Antibody Fv variants against a DUF2141 domain-containing protein

The target is a DUF2141 domain-containing protein from Flavobacteriaceae.

Target sequence: MKTRTLIFLLTVLVSFQTITAQKSKSNIAVTITNIDSADGTIKVGLYKQKENFLKQPYKALSIKAKKGKVHVVFENIQQGEYAISLYHDEDDNQKLNTIIGIPTEPYGTSNNAKGKFGPPKWEDAKFTLSDKNVEQSIQL

Starting Fv, numbered sequentially along each chain: VH: EVQLVQSGAEVKKPGASVKVSCKASGYTFNFFYIHWVRQAPGQGLEWIGGIKQYDDDKIYRRKFQGRVTMTADTSTSTVYMELSSLRSEDTAVYYCARENLQTFAYWGQGTLVTVSS VL: DVQVTQSPSSLSASVGDRVTITCRSSQSLKDFFGFNQLSWYLHKPGKAPQLLIYEGSKRASGVPDRFSGSGSGTDFTLTISSLQPEDFATYYCMQGLYMLYTFGQGTKVEIK

A model of the two together, with the target as the first chain:
Amino acid sequence: MKTRTLIFLLTVLVSFQTITAQKSKSNIAVTITNIDSADGTIKVGLYKQKENFLKQPYKALSIKAKKGKVHVVFENIQQGEYAISLYHDEDDNQKLNTIIGIPTEPYGTSNNAKGKFGPPKWEDAKFTLSDKNVEQSIQL
Amino acid sequence: EVQLVQSGAEVKKPGASVKVSCKASGYTFNFFYIHWVRQAPGQGLEWIGGIKQYDDDKIYRRKFQGRVTMTADTSTSTVYMELSSLRSEDTAVYYCARENLQTFAYWGQGTLVTVSS
Amino acid sequence: DVQVTQSPSSLSASVGDRVTITCRSSQSLKDFFGFNQLSWYLHKPGKAPQLLIYEGSKRASGVPDRFSGSGSGTDFTLTISSLQPEDFATYYCMQGLYMLYTFGQGTKVEIK
């Protein structure tokens, strides 16, 4: 009895460990459009949680600006909810230029979300990454 | 798996040009920078430049501006680095590397270029 | 141009030793989002460089726990907590703040 019970418990423990094998990670591809100048760089932030949105990205990318459009990829991202905010840092000063708290440099957000009386909201910008790659087209 | 496979060793005379290839596989070629980094004998690592085909974006270190040309062939997933007006101090091992998040996680095996009279 | 300077240029150590290498930048490496744009590489003769640490402190995939990075802004440290035989190599920091990459001069870690 004890030996059969022990074997059953070990089999269940092993099965639980193997069942939790995670699906492969997916990519988030971002096409950035309406770029009016080749000056400076475009700063792309990937945000994982509402409380960090527009404060602290989970991951970030930079790319040289090019008139028209550019493309970046966040590779091998764990499934979950995310949002993107990106900025054209035209003078490449590593800062978002503002006047009275309003960005003076072009910016964009996932789902092309806009704020009515302030910054775009997490709820409008968020998207789900599952077992398929995601594509976002974000206009500046 | 991301893989970068470079062309074989080259021996060149001063004043000539060299073109080193880097064939990429295991990812969507056009969407990532491939950079070139070299190491001369007894020296440290030196970044030369990078290319991203989708954006037709090329970034060269100022020291190499005017002597280096980077091109890409999407149909073969291959990047080329051409260095002209070779001098003895261009003798080095040349590496290609794929960028992700402003770091170089994947590297080619290296190509020895020897410049000698 | 952003410059990074490593210290020491070389050191001798035994297996099991704690090794500390520093990298100092001519300007802050914090980017637009506050990430430190500094990475650490291991390089052995005849092999490609290997990424160890990115964003100042994050360990790359497959890199053993004995490697750690610390620091922020201008001053960064790579620590090897217990040196192993395969760790005798040259180590490089690299900055990438403006997508114009610069390596430090290197630190050669030699067997004592």
């Amino acid at each position: 009895m004890k030996t059969r019970t022990l074997i059953f418990l070990l089999t269940v423990l092993v099965s639980f460990q193997t069942i939790t094998a995670q699906k492969s990670k997916s990519n988030i591809a971002v096409t950035i459009t309406n770029i009016d100048s080749a000056d400076g760089t475009i700063k792309v932030g990937l945000y994982k949680q509402k409380e960090n949105f527009l404060k602290q990205p989970y991951k970030a990318l930079s790319i040289k600006a090019k008139k028209g459009k550019v493309h970046v990829v966040f590779e091998n991202i764990q499934q979950g909810e995310y949002a993107i905010s990106l900025y054209h840092d035209e003078d490449d000063n590593q800062k978002l230029n503002t006047i009275i708290g309003i960005p003076t440099e072009p910016y964009g957000t996932s789902n092309n979300a806009k704020g009515k009386f302030g910054p775009p909201k997490w709820e409008d910008a968020k998207f789900t990454l599952s077992d398929k790659n995601v594509e976002q087209s974000i206009q500046l | 798996e991301v893989q970068l496979v470079q062309s074989g060793a080259e021996v060149k005379k001063p004043g000539a040009s060299v073109k080193v290839s880097c064939k990429a596989s295991g990812y969507t070629f056009n969407f990532f920078y491939i950079h070139w980094v070299r190491q001369a004998p007894g020296q440290g690592l030196e970044w030369i430049g990078g290319i991203k085909q989708y954006d037709d974006d090329k970034i060269y270190r100022r020291k190499f501006q005017g002597r280096v040309t980077m091109t890409a062939d999407t149909s073969t997933s291959t990047v080329y680095m051409e260095l002209s007006s070779l001098r003895s101090e261009d003798t080095a091992v040349y590496y290609c590397a794929r960028e992700n998040l402003q770091t170089f996680a994947y590297w080619g095996q290296g190509t020895l270029v020897t410049v000698s009279s | 141009d952003v410059q990074v300077t490593q210290s020491p240029s070389s050191l001798s150590a035994s297996v099991g030793d704690r090794v500390t290498i520093t990298c100092r930048s001519s300007q802050s490496l914090k980017d637009f989002f506050g990430f430190n744009q500094l990475s650490w590489y291991l390089h052995k003769p005849g092999k490609a460089p290997q990424l160890l640490i990115y964003e100042g402190s994050k360990r790359a995939s497959g890199v053993p726990d004995r490697f750690s990075g610390s620091g922020s802004g201008t001053d960064f440290t790579l620590t090897i907590s217990s040196l192993q035989p395969e760790d005798f190599a040259t180590y490089y920091c690299m900055q990438g703040l403006y997508m114009l990459y610069t390596f430090g001069q290197g630190t050669k870690v030699e067997i004592k």

All structures and binding effects described here are computed, not measured.

Given heavy F32M, in CDR-H1, the model expects binding far weaker than that of the starting design. Heavy Phe32 rests against target Val73 and Glu75, whereas the methionine variant cannot be placed reliably. A flat, rigid ring may offer support that a flexible chain cannot. The starting sequence remains the working design.

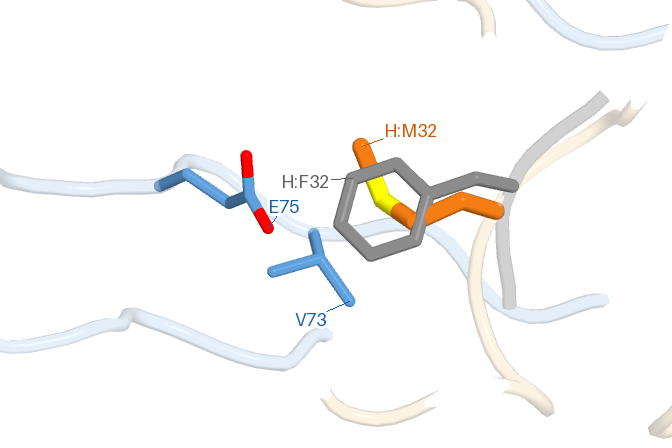
Heavy F32M beside target Val73 and Glu75, with the old side chain gray, the new one orange and target residues blue. The close-ups each come from a single predicted structure, whose polar contacts are dashed; the description keeps to bonds found in a majority of the models.

The heavy K52T variant, in CDR-H2, is assessed next, and its predicted binding is far weaker than that of the working design. Heavy Lys52 lies against target Ile63 and hydrogen-bonds to the backbone of target His71. No dependable arrangement emerges with threonine, which is probably too short to reach these strand residues. Lysine stays.

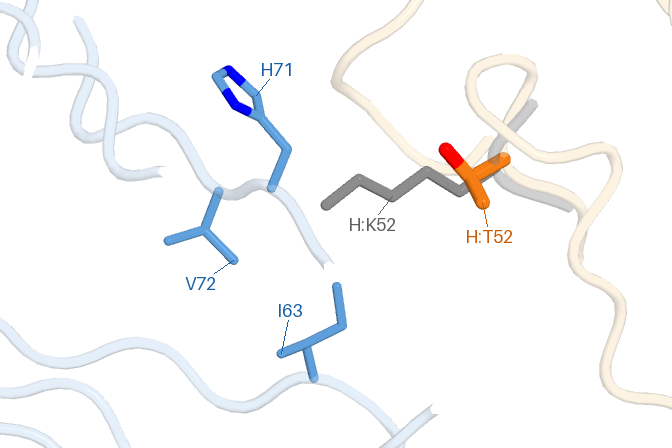
Heavy K52T, laid onto the earlier design's pose, with target Ile63, His71 and Val72.

For light D31Y, in CDR-L1, the predicted binding outlook is strongly negative. Light Asp31 only grazes target Gln94, yet tyrosine leaves the binding geometry uncertain. So faint a contact does not explain the loss, although added bulk or the missing charge might disturb the loop. Aspartate is retained.

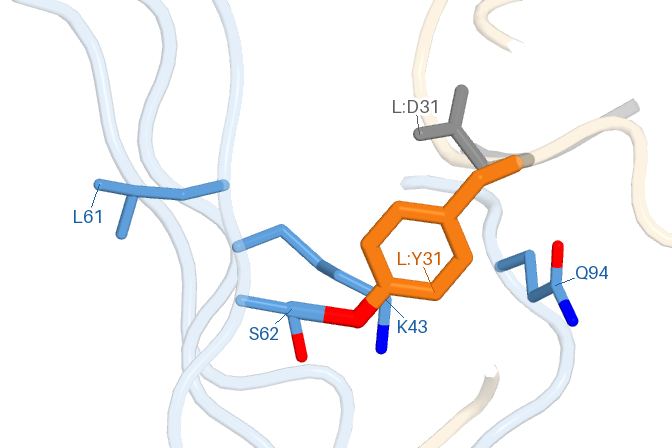
Light D31Y with target Lys43, Leu61, Ser62 and Gln94.

Per the model, light L97Y, in CDR-L3, probably impairs recognition severely. Light Leu97 sits against Gln94 in a target loop, and the tyrosine variant has no well-defined placement. The larger ring may not fit there, and the replacement is dropped.

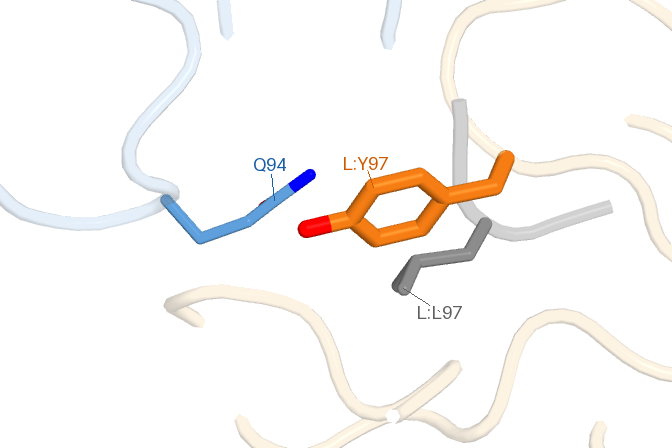
Light L97Y with target Gln94.

With light Y98N, also in CDR-L3, the model expects improved binding. Light Tyr98 leans on target Asp92 and Gln94. Asparagine keeps the Asp92 contact and hydrogen-bonds to target Lys43 and Gln94, suggesting that a small amide suits this polar patch better than a ring. Elsewhere, heavy Gln102 gains contact with target Leu61, while light Phe32 loses contact with target Lys43 and Asp89 and its backbone hydrogen bond to Gln94. The replacement enters the working design.

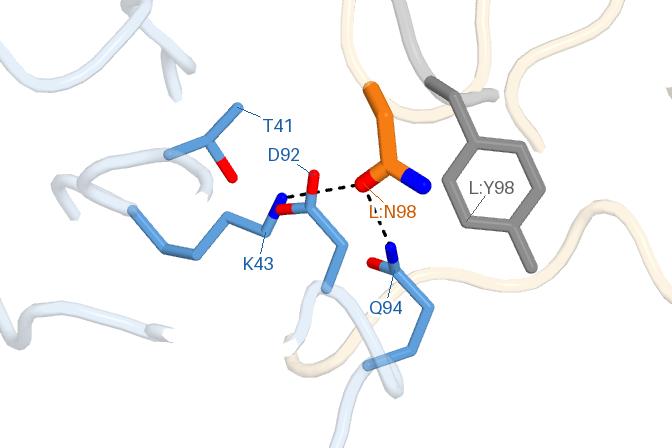
Light Y98N with target Thr41, Lys43, Asp92 and Gln94.

The next trial assesses heavy F29Y, in CDR-H1, and computed binding is stronger than that of the working design. Heavy Phe29 has no persistent contact with the target. Tyrosine meets target Asn27, Ala29, Val73 and Asn133 and hydrogen-bonds to Glu135, so the added hydroxyl plausibly anchors the ring on these strands. Heavy Phe31 also gains target Val72, and heavy Asp55 adds packing and a hydrogen bond with target His71, while light Phe35 loses target Lys59. The replacement is carried forward.

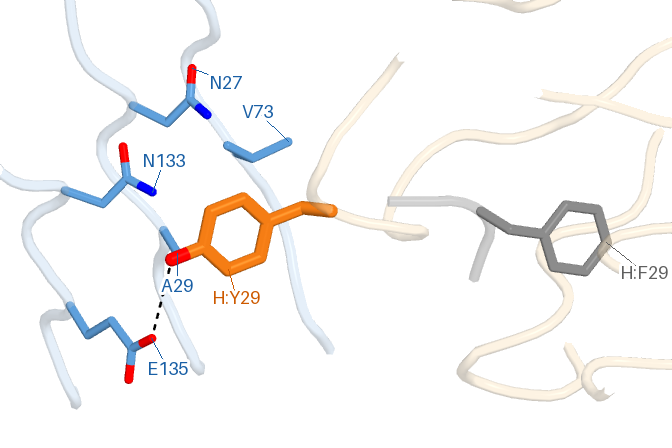
Heavy F29Y, with the old binder laid onto the new pose, beside target Asn27, Ala29, Val73, Asn133 and Glu135.

For heavy L101N, in CDR-H3, the predicted binding outlook is neutral. Both side chains touch target Leu61, and asparagine adds a hydrogen bond to the backbone of target Ala60. Light Asn98, however, loses its bond to target Lys43, which may cancel the gain. Leucine stays.

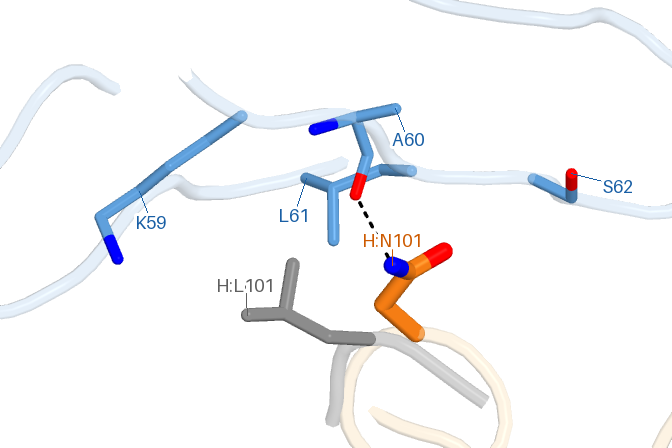
Heavy L101N with target Lys59, Ala60, Leu61 and Ser62.

According to the model, heavy F31L, in CDR-H1, probably impairs recognition. Heavy Phe31 spans target His71, Val72 and Val73, whereas leucine reaches only Val73. Heavy Tyr29 also loses target Asn27, Ala29 and Val73. The broad ring thus appears both to cover the strand and to support its neighbor, and it is retained.

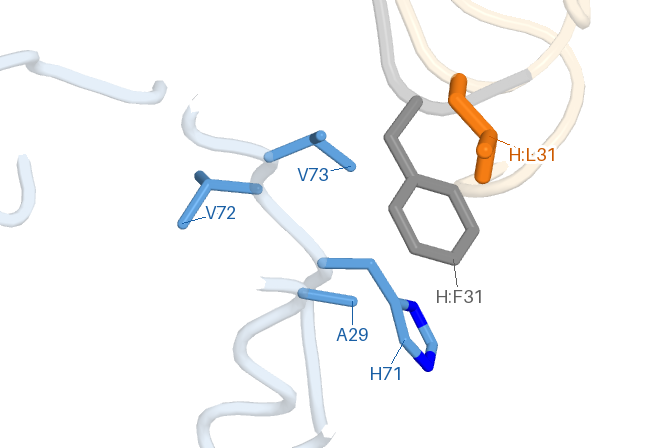
Heavy F31L with target Ala29, His71, Val72 and Val73.

Given heavy K52H, in CDR-H2, binding is expected to improve. In the working design, heavy Lys52 now offers only its hydrogen bond to the backbone of target His71. Histidine preserves that bond and also fits against target Ile63 and His71, while heavy Phe31 gains target Ala29. The imidazole seems to combine the reach that threonine lacks with a flatter packing surface than lysine. The working design takes histidine.

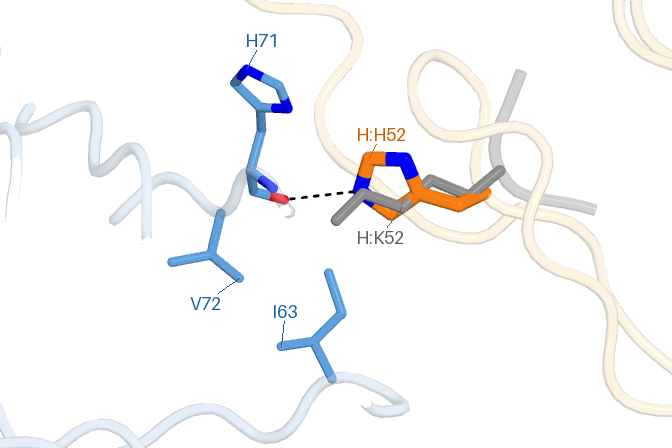
Heavy K52H with target Ile63, His71 and Val72.

The reversion heavy Y29F is assessed next, and its modelled binding is far weaker than that of the working design. Without the hydroxyl, the bond to target Glu135 disappears, along with the ring's steady contacts. Heavy Phe31 also loses target Ala29 and Val72. Contacts gained by heavy Gln102 with target Leu61 and by light Phe35 with target Lys59 evidently do not compensate. This supports an anchoring role for the hydroxyl, and tyrosine stays.

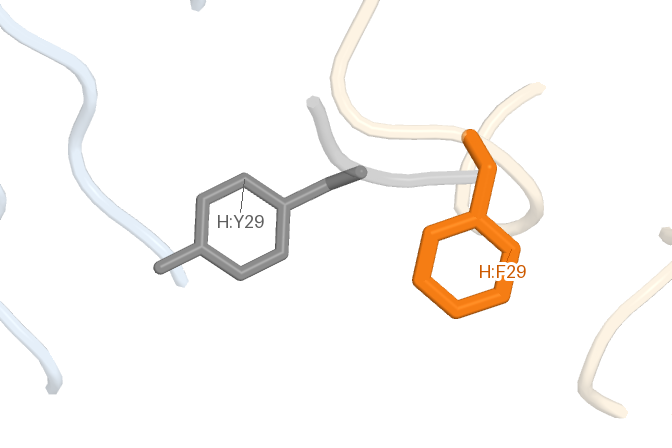
Heavy Y29F, with the old binder laid onto the new pose and no target residue near enough to draw.

For heavy K58T, in CDR-H2, the computed outlook is for little change in binding. Heavy Lys58 makes no lasting target contact. Threonine hydrogen-bonds through its backbone to target Lys64, and heavy Gln102 picks up target Leu61. Why these additions bring no clear benefit is not apparent from the contacts. Lysine is kept.

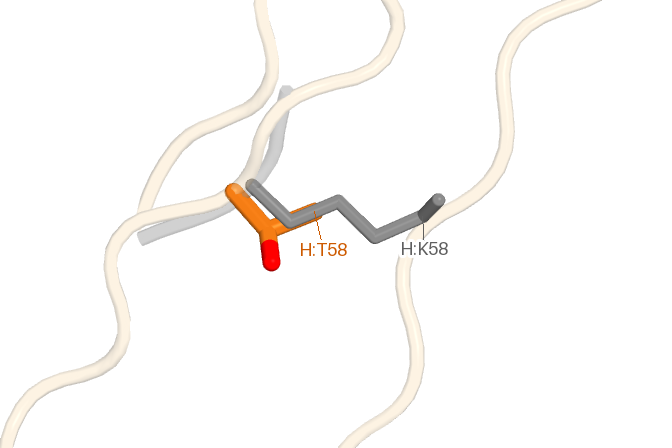
Heavy K58T, with no target residue near enough to draw.

Per the model, heavy Q102L, in CDR-H3, probably leaves recognition intact. Glutamine merely brushes target Ala60, Leu61 and Ser62, and leucine brushes only Ser62, so neither seems to contribute much. Light Asn98 loses its bond to target Lys43 without evident cost. The working design is unchanged.

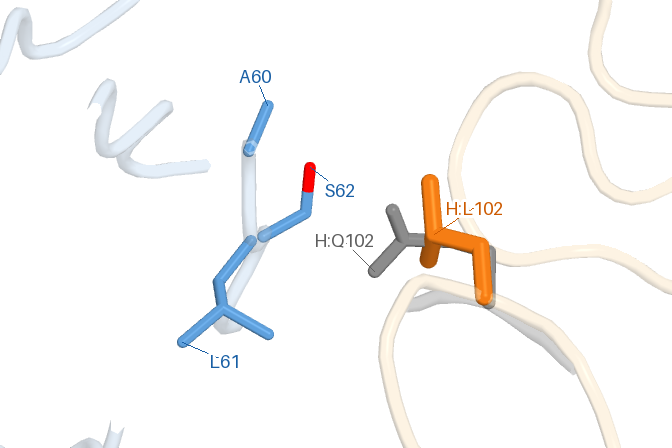
Heavy Q102L with target Ala60, Leu61 and Ser62.

With heavy F31Y, in CDR-H1, the model expects essentially unaltered binding. Both rings cover target Ala29, His71, Val72 and Val73, and the hydroxyl gains no bond to the target. Together with the leucine result, this suggests that the aromatic face is what matters. Phenylalanine remains.

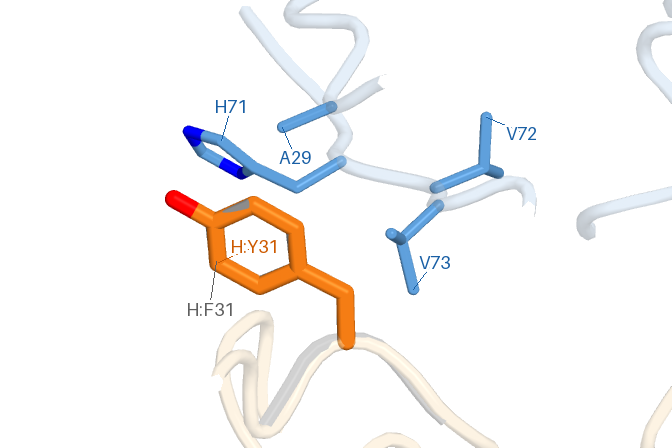
Heavy F31Y with target Ala29, His71, Val72 and Val73.

The light F32Y variant, in CDR-L1, has predicted binding on par with that of the working design. Light Phe32 by now has regained its contact with target Lys43 and its backbone hydrogen bond to target Gln94. Tyrosine keeps that bond and the packing against target Tyr87, Gln94, Lys95 and Leu96 but loses Lys43, while light Phe35 gains target Lys59. Either ring appears adequate, and the replacement is not adopted.

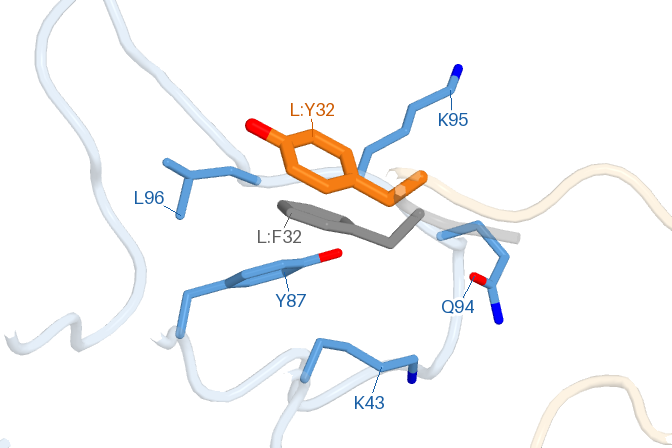
Light F32Y with target Lys43, Tyr87, Gln94, Lys95 and Leu96.

The best design overall carries heavy F29Y + heavy K52H + light Y98N. Its interface is modelled with confidence, and its predicted binding is far better than that of the starting design.

Final sequence: VH: EVQLVQSGAEVKKPGASVKVSCKASGYTYNFFYIHWVRQAPGQGLEWIGGIHQYDDDKIYRRKFQGRVTMTADTSTSTVYMELSSLRSEDTAVYYCARENLQTFAYWGQGTLVTVSS VL: DVQVTQSPSSLSASVGDRVTITCRSSQSLKDFFGFNQLSWYLHKPGKAPQLLIYEGSKRASGVPDRFSGSGSGTDFTLTISSLQPEDFATYYCMQGLNMLYTFGQGTKVEIK

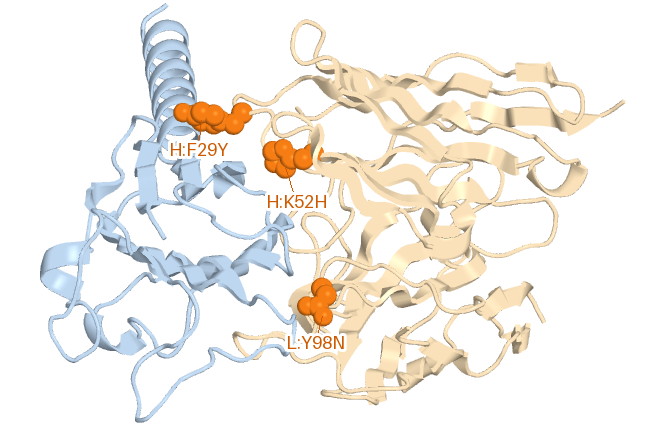
The whole final complex, with the target pale blue, the binder pale orange and the side chains that differ from the start as orange spheres.

The predictions favor a binder that covers the target's His71 to Val73 strand with rings. This means tyrosine at heavy 29 to reach target Glu135, phenylalanine or tyrosine at heavy 31, phenylalanine at heavy 32, and histidine at heavy 52 to combine packing with a bond to the target backbone. Around target Lys43 and Gln94, they favor a small amide at light 98, either phenylalanine or tyrosine at light 32, leucine at light 97 and aspartate at light 31. Untested positions also support the modelled interface, including heavy Asp55 at target His71, heavy Arg98 in a salt bridge with target Glu75, and light Phe33 and Phe35 over target Pro57 and Ala60.

The predictions disfavor removing the hydroxyl at heavy 29, exchanging the rings at heavy 31 or 32 for nonaromatic chains, shortening heavy 52 to threonine, and placing bulky tyrosine at light 31, 97 or 98. The replacements tried at heavy 58, 101 and 102 make little difference, even where they add a hydrogen bond.